Designing a minibinder against a Planctomycetia SRPBCC domain-containing protein

The starting design was a helical minibinder of 89 residues, modelled with its third helix lying across an SRPBCC domain-containing protein from Planctomycetia and its second and fourth helices touching the edges of the site. Every structure and every statement about binding here comes from computational prediction, not measurement.

Target sequence: MVSGTKPQNSFETSVIERVVEIDAPIEFAFAAILDQLGRDCEMPGGKAFPMHLETWPGGRWFRDLGDNTGHLWGHVQVIKPPTLIEITGPLMMSYAAINHLSYRLSKEGMASKLIFRHQAAGLLNTEHLDGLSLGWEYWIDRVRKLATVKAKDAS

Starting binder sequence: GKSLVERVIEKFAKKVDNEALMEVLKILKKYAPLKDHFDEYETMLIIQFFVFEKLKKMGLSEEEIEKILKKLNKILDEVEEEIKKEKKK

Predicted starting complex, target first:
Amino acid sequence: MVSGTKPQNSFETSVIERVVEIDAPIEFAFAAILDQLGRDCEMPGGKAFPMHLETWPGGRWFRDLGDNTGHLWGHVQVIKPPTLIEITGPLMMSYAAINHLSYRLSKEGMASKLIFRHQAAGLLNTEHLDGLSLGWEYWIDRVRKLATVKAKDAS
Amino acid sequence: GKSLVERVIEKFAKKVDNEALMEVLKILKKYAPLKDHFDEYETMLIIQFFVFEKLKKMGLSEEEIEKILKKLNKILDEVEEEIKKEKKK
């Protein structure tokens, strides 16, 4: 029994898309995406949430808590530096759902454009998706900040 | 004894003195069952997405939200340390 909600008996799909500009060249934006997905990952409020991200096709994206304990968030489906990384997997959804994340970058002069997309399918929980939607905004904002710092440090 | 999530909720409840903190307490209680799917410490970290979302919808600034999340994280760290000491005995 799911607390506070009616049982879900139907297959659903959801799409969350964010388009943002990053004031940094594409190579720094891509590096920032990998850092935010990996060892520099942080929850709202500044609490560190380091992930392991193996940057190759089939690479794991996961939390390692030691002692054969942890959480698999997904696998890299596509990686094409500096323009694209796609990850597929359960994310934090410990129920019958599958997800596809896409970070696609393109050049806009000396800056970059990021199209972030999250597609979910399965026995979805609307409240979890609403929270995740704002969580993605937090993480994307961190990517923007990390990218500008990287560009400034290199100049 | 009480679990990590239960201890955090209990300690946080003692600090509730306004509407925003009350909403955080409601979220902690609502999403506590995630501990059945994730490590309890991880559950407390994941819940912070939902806290951030709710407080932002209530109109709090990011600075105000960060202060509240830091208060929650301090309690989380205290409880985790207490449990670690109990297990080493």
């Amino acid at each position: 029994m799911v607390s506070g909600t009616k049982p879900q008996n139907s297959f659903e799909t959801s799409v969350i898309e964010r388009v943002v500009e990053i004031d940094a060249p594409i190579e720094f934006a891509f590096a920032a995406i990998l850092d935010q997905l990996g060892r520099d990952c942080e929850m709202p409020g500044g609490k560190a949430f380091p992930m392991h991200l193996e940057t190759w096709p089939g690479g794991r994206w996961f939390r390692d808590l030691g002692d054969n304990t942890g959480h698999l968030w997904g696998h890299v489906q596509v990686i094409k530096p500096p323009t694209l990384i796609e990850i597929t997997g359960p994310l934090m959804m410990s129920y019958a759902a599958i997800n596809h994340l896409s970070y696609r970058l393109s050049k806009e002069g000396m800056a970059s454009k990021l199209i972030f997309r999250h597609q979910a399918a399965g026995l979805l929980n609307t409240e979890h998706l609403d929270g995740l939607s704002l969580g993605w905004e937090y993480w994307i904002d961190r990517v923007r900040k990390l990218a500008t710092v990287k560009a400034k440090d290199a100049s | 004894g009480k679990s990590l999530v239960e201890r955090v909720i209990e300690k946080f409840a003692k600090k509730v003195d306004n509407e925003a903190l009350m909403e955080v307490l409601k979220i902690l209680k609502k999403y506590a069952p995630l501990k059945d799917h994730f490590d309890e410490y991880e559950t407390m970290l994941i819940i912070q997405f939902f806290v951030f979302e709710k407080l932002k919808k209530m109109g709090l600034s990011e600075e105000e939200i960060e202060k509240i999340l830091k208060k929650l994280n301090k309690i989380l760290d205290e409880v985790e340390e207490e449990i670690k000491k109990e297990k080493k005995k």

The site comprised a target loop from Met43 to Phe49, strands bearing Arg63, Leu65, His71 and Trp73, a loop around Met92, and a helical stretch from Glu127 to Trp139. The binder's Leu45, Ile46, Phe49, Phe50 and Phe52 formed a nonpolar face against it. Around these, binder Lys30, Glu42 and Asp77 made salt bridges with target Glu127, Arg63 and Lys47, respectively. Both chains had a phenylalanine at position 49. All swaps were made in the binder, and each candidate was built from and compared with the current lead, initially the starting design.

Swapping binder Phe49 to Met was predicted to boost binding. The phenylalanine in the third helix had touched target Met43, Pro44, Gly135 and Trp139; methionine kept the latter two and reached Gly131. Nearby, the salt bridge to target Arg63 passed from binder Glu42 to Asp39, and binder Tyr41 settled against target Met43 and Phe49. A flexible side chain may have let this version of the helix seat more comfortably. The candidate became the current lead.

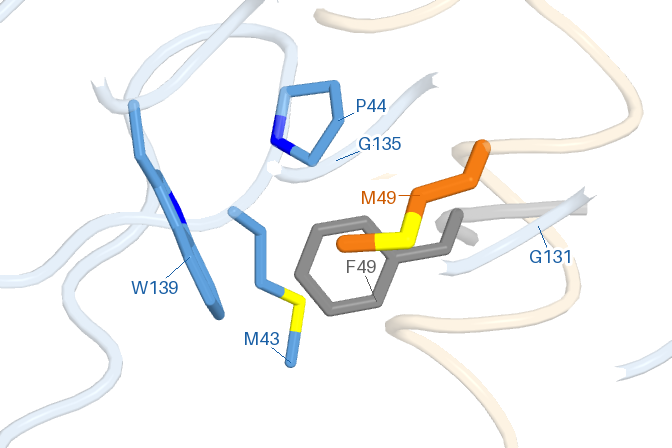
Binder Phe49 to Met, with the old side chain in gray, the new one in orange, and target Met43, Pro44, Gly131, Gly135 and Trp139 in blue. In every panel, a dashed line is a polar contact in that particular model; the text follows the consensus of the predictions, so the two can differ.

With Met44 changed to Trp, predicted affinity was lower. Either side chain, in the third helix, rested against target Met43, but with tryptophan present, binder Gln48 lost its contact with that residue, while binder Glu42 gained one with target Arg63. The bulky ring may have crowded its neighbour without finding a new partner. Met44 stayed.

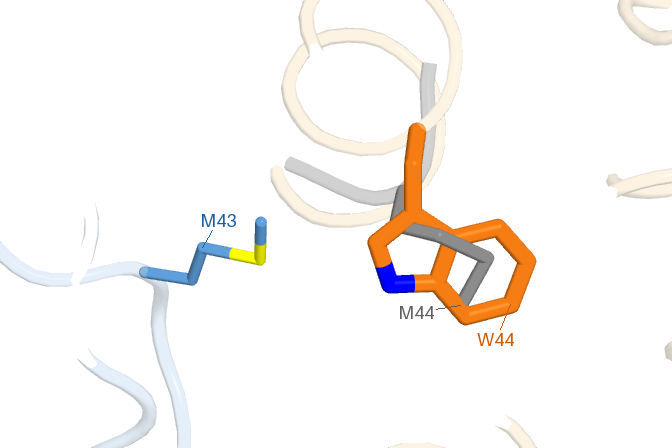
Binder Met44 to Trp, beside target Met43.

Glu42 to Val left predicted affinity about the same. In the current lead, this third-helix glutamate hydrogen-bonded to target His71 and Trp73 and also touched target Phe49 and Met92. Valine, which cannot form such bonds, kept only nonpolar contact with Phe49 and His71. The bonds may have been worth little more than the cost of stripping water from a charged group. The swap was not kept.

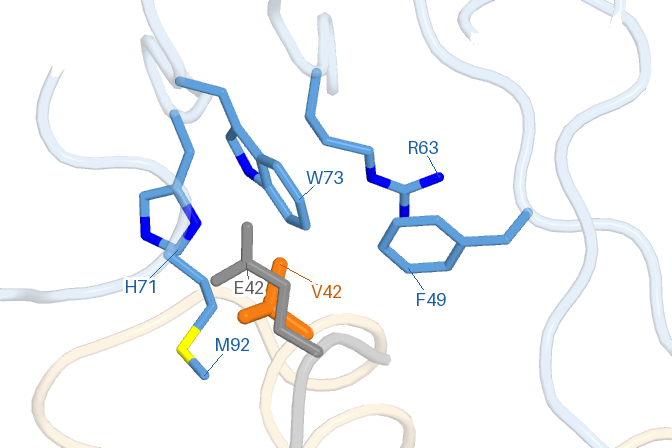
Binder Glu42 to Val, with target Phe49, Arg63, His71, Trp73 and Met92.

Tyr41 to Asp, Ile46 to Leu and Phe52 to Leu, made together in the third helix, were expected to enhance affinity. Asp41 gave up the tyrosine's contact with target Met43, stayed against target Phe49 and formed a salt bridge with Arg63. Leu46 added target Gly131 to the existing Met92 contact. Leu52 reached target Tyr138, whereas the phenylalanine had no lasting partner in the current lead. Charge pairing and a closer nonpolar fit were both plausible contributors, but their shares could not be separated. All three swaps were carried forward.

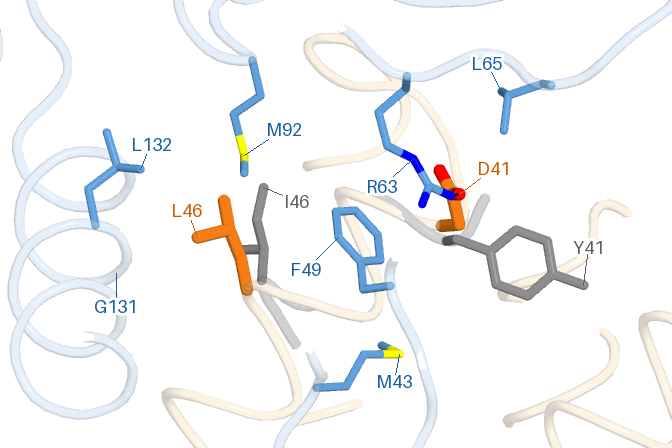
Binder Tyr41 to Asp and Ile46 to Leu, with target residues including Met43, Phe49, Arg63, Met92 and Gly131.

A candidate combining Phe38 to Ile, Asp39 to Gly and Glu42 to Val was about as likely to bind as the current lead, by the model. In the loop before the third helix, Ile38 kept target His128 but lost Met92, and Gly39 dropped the aspartate's faint contact with target Leu65 and His71. Val42 touched only target Met92, again forfeiting the hydrogen bonds. The thinner contacts did not explain the unchanged prediction, and the swaps were set aside.

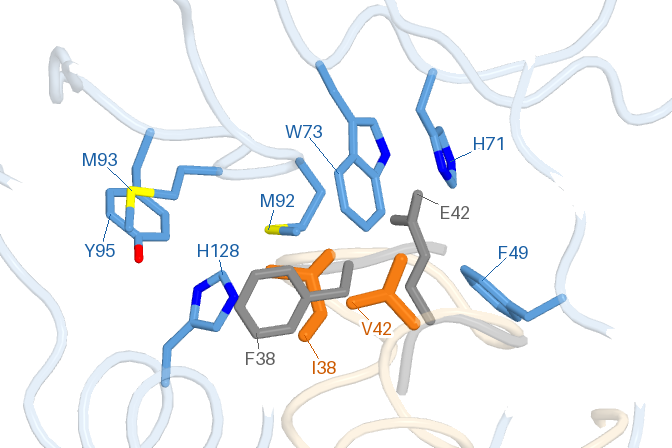
Binder Glu42 to Val and Phe38 to Ile, with target residues including His71, Trp73, Met92 and His128.

Predicted affinity was higher after Gln48 was swapped to Ser. The glutamine, in the third helix, had lain against target Met43 and Pro44, while serine touched Pro44 alone. Shedding a long, flexible polar side chain beside a nonpolar patch might have helped, though the contacts offered no clear explanation. Ser48 entered the current lead.

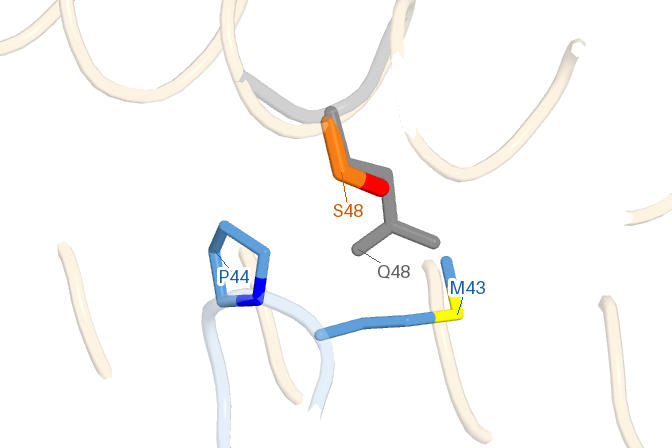
Binder Gln48 to Ser, next to target Met43 and Pro44.

Met49 to Phe, which restored the original residue, was predicted to boost binding. By now the methionine touched target Pro44, Leu134, Gly135, Tyr138 and Trp139, and phenylalanine met the same set. A rigid aromatic ring may have filled this hydrophobic pocket better once the surrounding binder residues had changed. Since the opposite swap had been favored earlier, the preference evidently depended on context. The lead carried Phe49 from here.

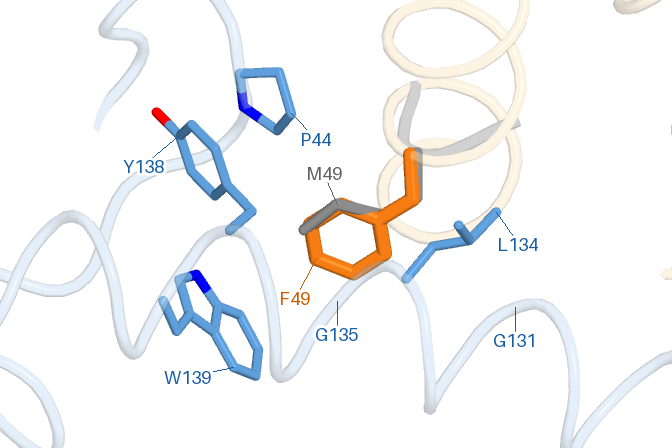
Binder Met49 to Phe, among target Pro44, Gly131, Leu134, Gly135, Tyr138 and Trp139.

Changing binder Phe49 to Asp was expected to reduce affinity sharply. Aspartate remained near target Leu134 and Gly135 but lost Pro44, Tyr138 and Trp139. It probably left the pocket underfilled and placed an unpaired charge in nonpolar surroundings, problems that neither phenylalanine nor methionine posed. Phe49 was retained.

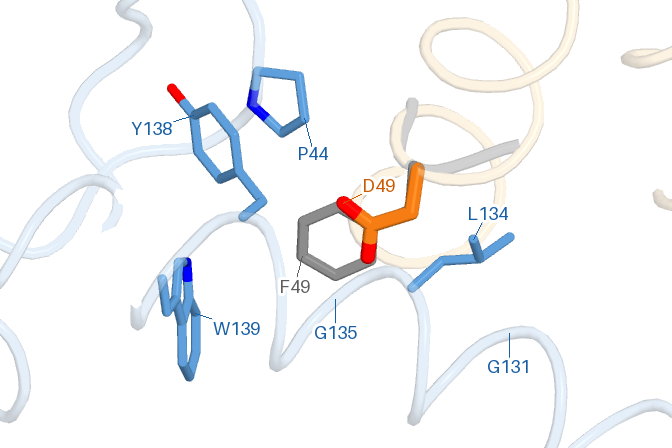
Binder Phe49 to Asp, with target residues including Pro44, Leu134, Gly135, Tyr138 and Trp139.

Together, Phe38 to Leu, Ser48 to Trp and Asn73 to Thr made little difference to predicted binding. Leu38 held on to target Met92 and His128 but not Tyr95, and Trp48 touched target Met43 as well as Pro44. In the fourth helix, Thr73 stayed against target Lys47 but lacked the asparagine's hydrogen bond to the Pro44 backbone. Gains and losses may have cancelled, so small size was not established as a requirement at position 48. None of the swaps was adopted.

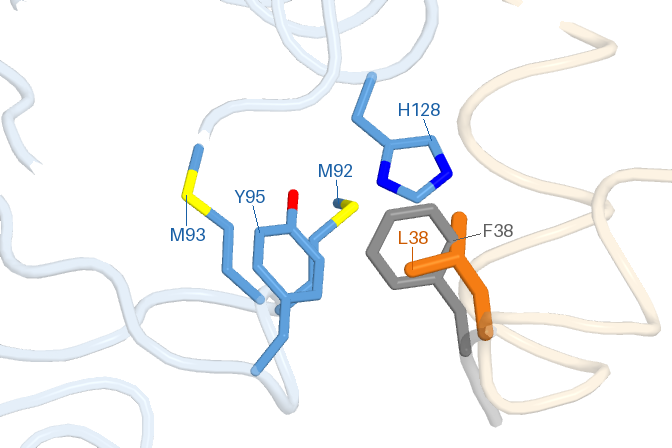
Binder Phe38 to Leu, near target Met92, Met93, Tyr95 and His128.

Glu53 to Asp was expected to leave affinity essentially unchanged. Both acids, in the third helix, leaned on target Leu134, and the shorter one no longer sat close to the negative charge of target Glu137. That repulsion was perhaps too weak for its relief to matter. The lead kept Glu53.

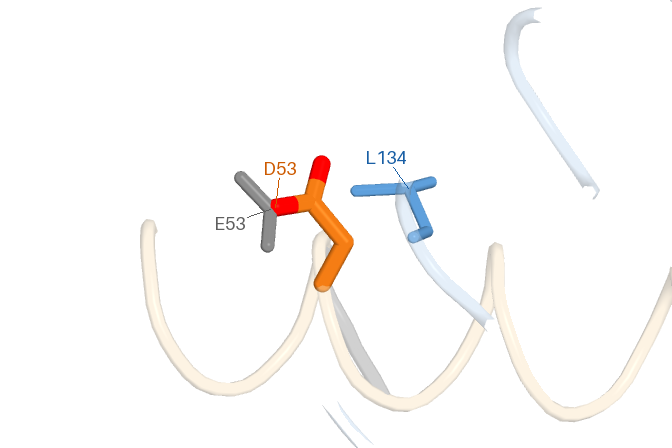
Binder Glu53 to Asp, beside target Leu134.

The model rated the candidate with Phe50 changed to Tyr about as likely to bind as the current lead. This third-helix ring still lay over target Asp130, Gly131 and Leu134, and tyrosine added hydrogen bonds to the backbone of Glu127 and Gly131. These may simply have replaced bonds to water, for no net gain. Phe50 remained.

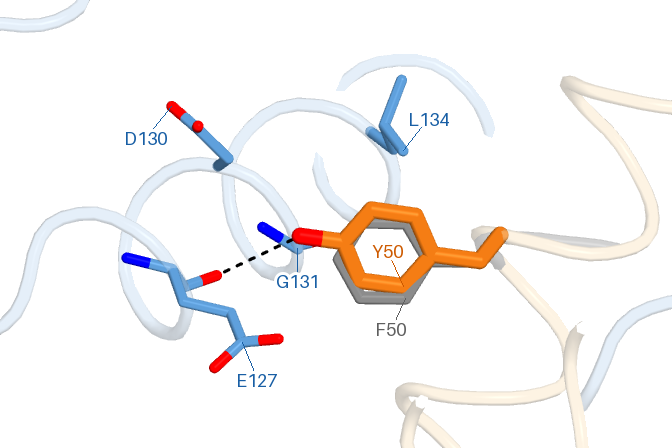
Binder Phe50 to Tyr, against target Glu127, Asp130, Gly131 and Leu134.

Predicted affinity held steady when Asp41 was swapped to Asn. The neutral amide only grazed target Phe49 and Arg63, and the salt bridge was gone. This suggested that the charge pair was dispensable, and cautioned against crediting it with the earlier gain from three swaps. The lead was unchanged.

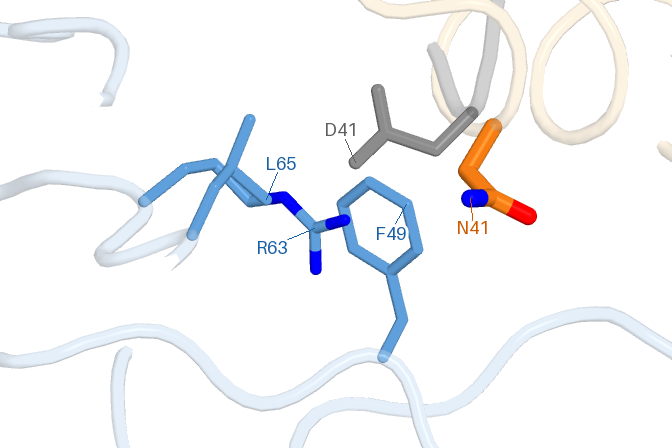
Binder Asp41 to Asn, with target Phe49, Arg63 and Leu65.

Leu52 to Ile, Asn73 to Asp and Leu76 to Ile were jointly predicted to diminish binding by a large margin. Ile52 kept target Pro44 and Tyr138. Asp73 traded the hydrogen bond to target Pro44 for bonds to the backbone of Gly45, Gly46 and Lys47, while Ile76, also in the fourth helix, kept Lys47 but lost Met43. Elsewhere, binder Lys30 gained a salt bridge with target Glu127, but binder Phe49 lost Leu134 and Tyr138. A shift that loosened Phe49 in its pocket could explain the drop, though no single swap could be blamed. The candidate was discarded.

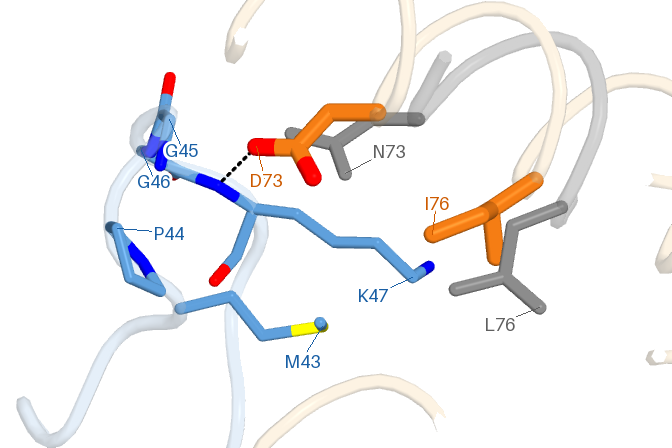
Binder Asn73 to Asp and Leu76 to Ile, along the target loop from Met43 to Lys47.

For Tyr31 to Asn, His37 to Tyr and Leu52 to Phe in combination, predicted affinity was much as before. In the second helix, Asn31 barely reached target Glu127, which the tyrosine had rested on, and Tyr37 took over the contact with target His128. Phe52 met target Pro44 and Tyr138 just as leucine had. Largely conserved packing probably accounted for the tie, and the lead stood.

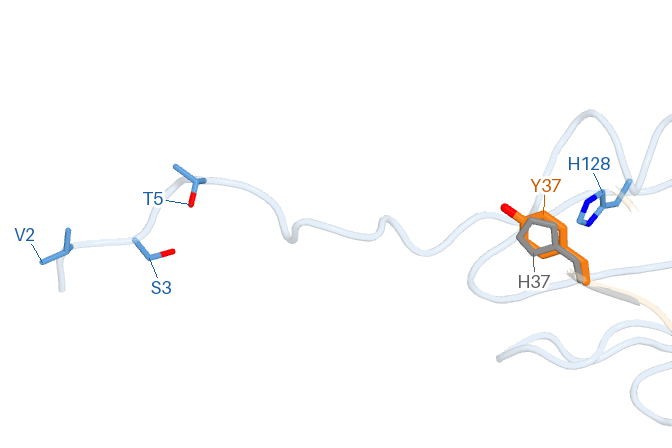
Binder His37 to Tyr, with target Val2, Ser3, Thr5 and His128.

Lys70 to Ala was predicted neither to boost nor to diminish binding appreciably. The fourth-helix lysine had only brushed target Gly45, and alanine made no persistent contact, so there was presumably little to lose. The swap was not taken up.

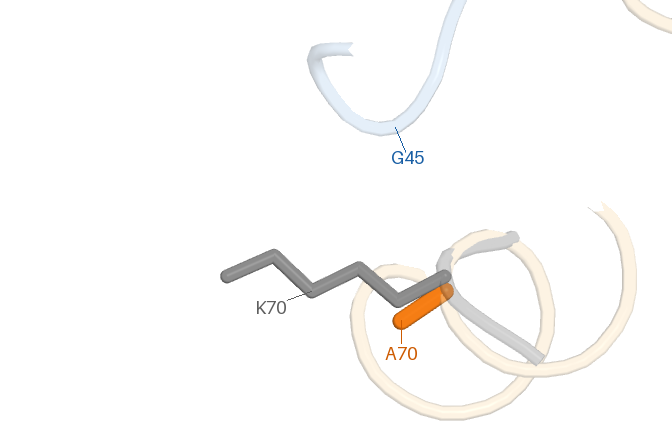
Binder Lys70 to Ala, near target Gly45.

Swapping His37 to Phe gave a candidate with similar predicted affinity. Phenylalanine kept target His128 and added Tyr95, and neighbouring binder Phe38 picked up target Met93. These extra contacts at the rim were apparently too peripheral to matter, and His37 was kept.

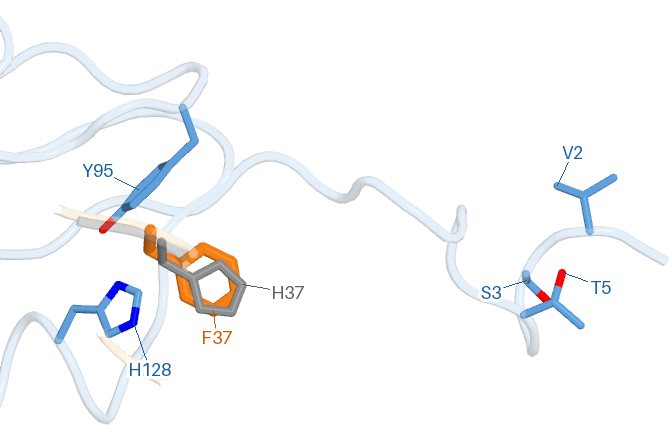
Binder His37 to Phe, with target Val2, Ser3, Thr5, Tyr95 and His128.

The best design overall was the lead obtained when Phe49 was restored. It differed from the start by Tyr41 to Asp, Ile46 to Leu, Gln48 to Ser and Phe52 to Leu. It was far more likely to bind than the starting design, by the model, and its interface was predicted with confidence.

Final binder sequence: GKSLVERVIEKFAKKVDNEALMEVLKILKKYAPLKDHFDEDETMLLISFFVLEKLKKMGLSEEEIEKILKKLNKILDEVEEEIKKEKKK

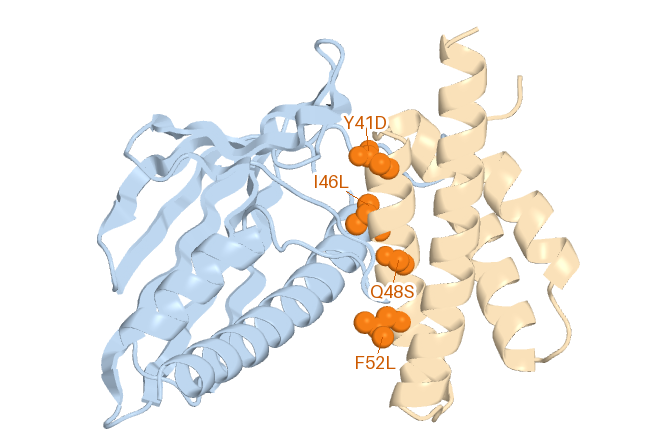
The final complex, with the target in pale blue, the binder in pale orange and the side chains that differ from the start as orange spheres.

The predictions favored a binder whose third helix presented a well-fitted hydrophobic face. Binder position 49 needed a large nonpolar side chain, phenylalanine in the final context, against target Pro44, Leu134, Gly135, Tyr138 and Trp139. Around it, binder Leu45 covered target Met43, Phe49 and Trp139, and Leu46 met Met92 and Gly131. Either phenylalanine or tyrosine suited position 50 over the target helix, and leucine or phenylalanine served at 52 beside Pro44 and Tyr138. Serine was preferred to glutamine at 48.

The rim was more forgiving: binder positions 37, 41, 42, 53 and 70 all accepted swaps with little predicted effect, even when hydrogen bonds or a salt bridge came or went. On the fourth helix, the favored design held the target's Met43 to Lys47 loop with Leu69, Asn73 and Leu76, and paired Asp77 and Glu80 with Lys47. The predictions argued against tryptophan at binder position 44 and, most strongly, against aspartate at 49 and the combination of Ile52, Asp73 and Ile76.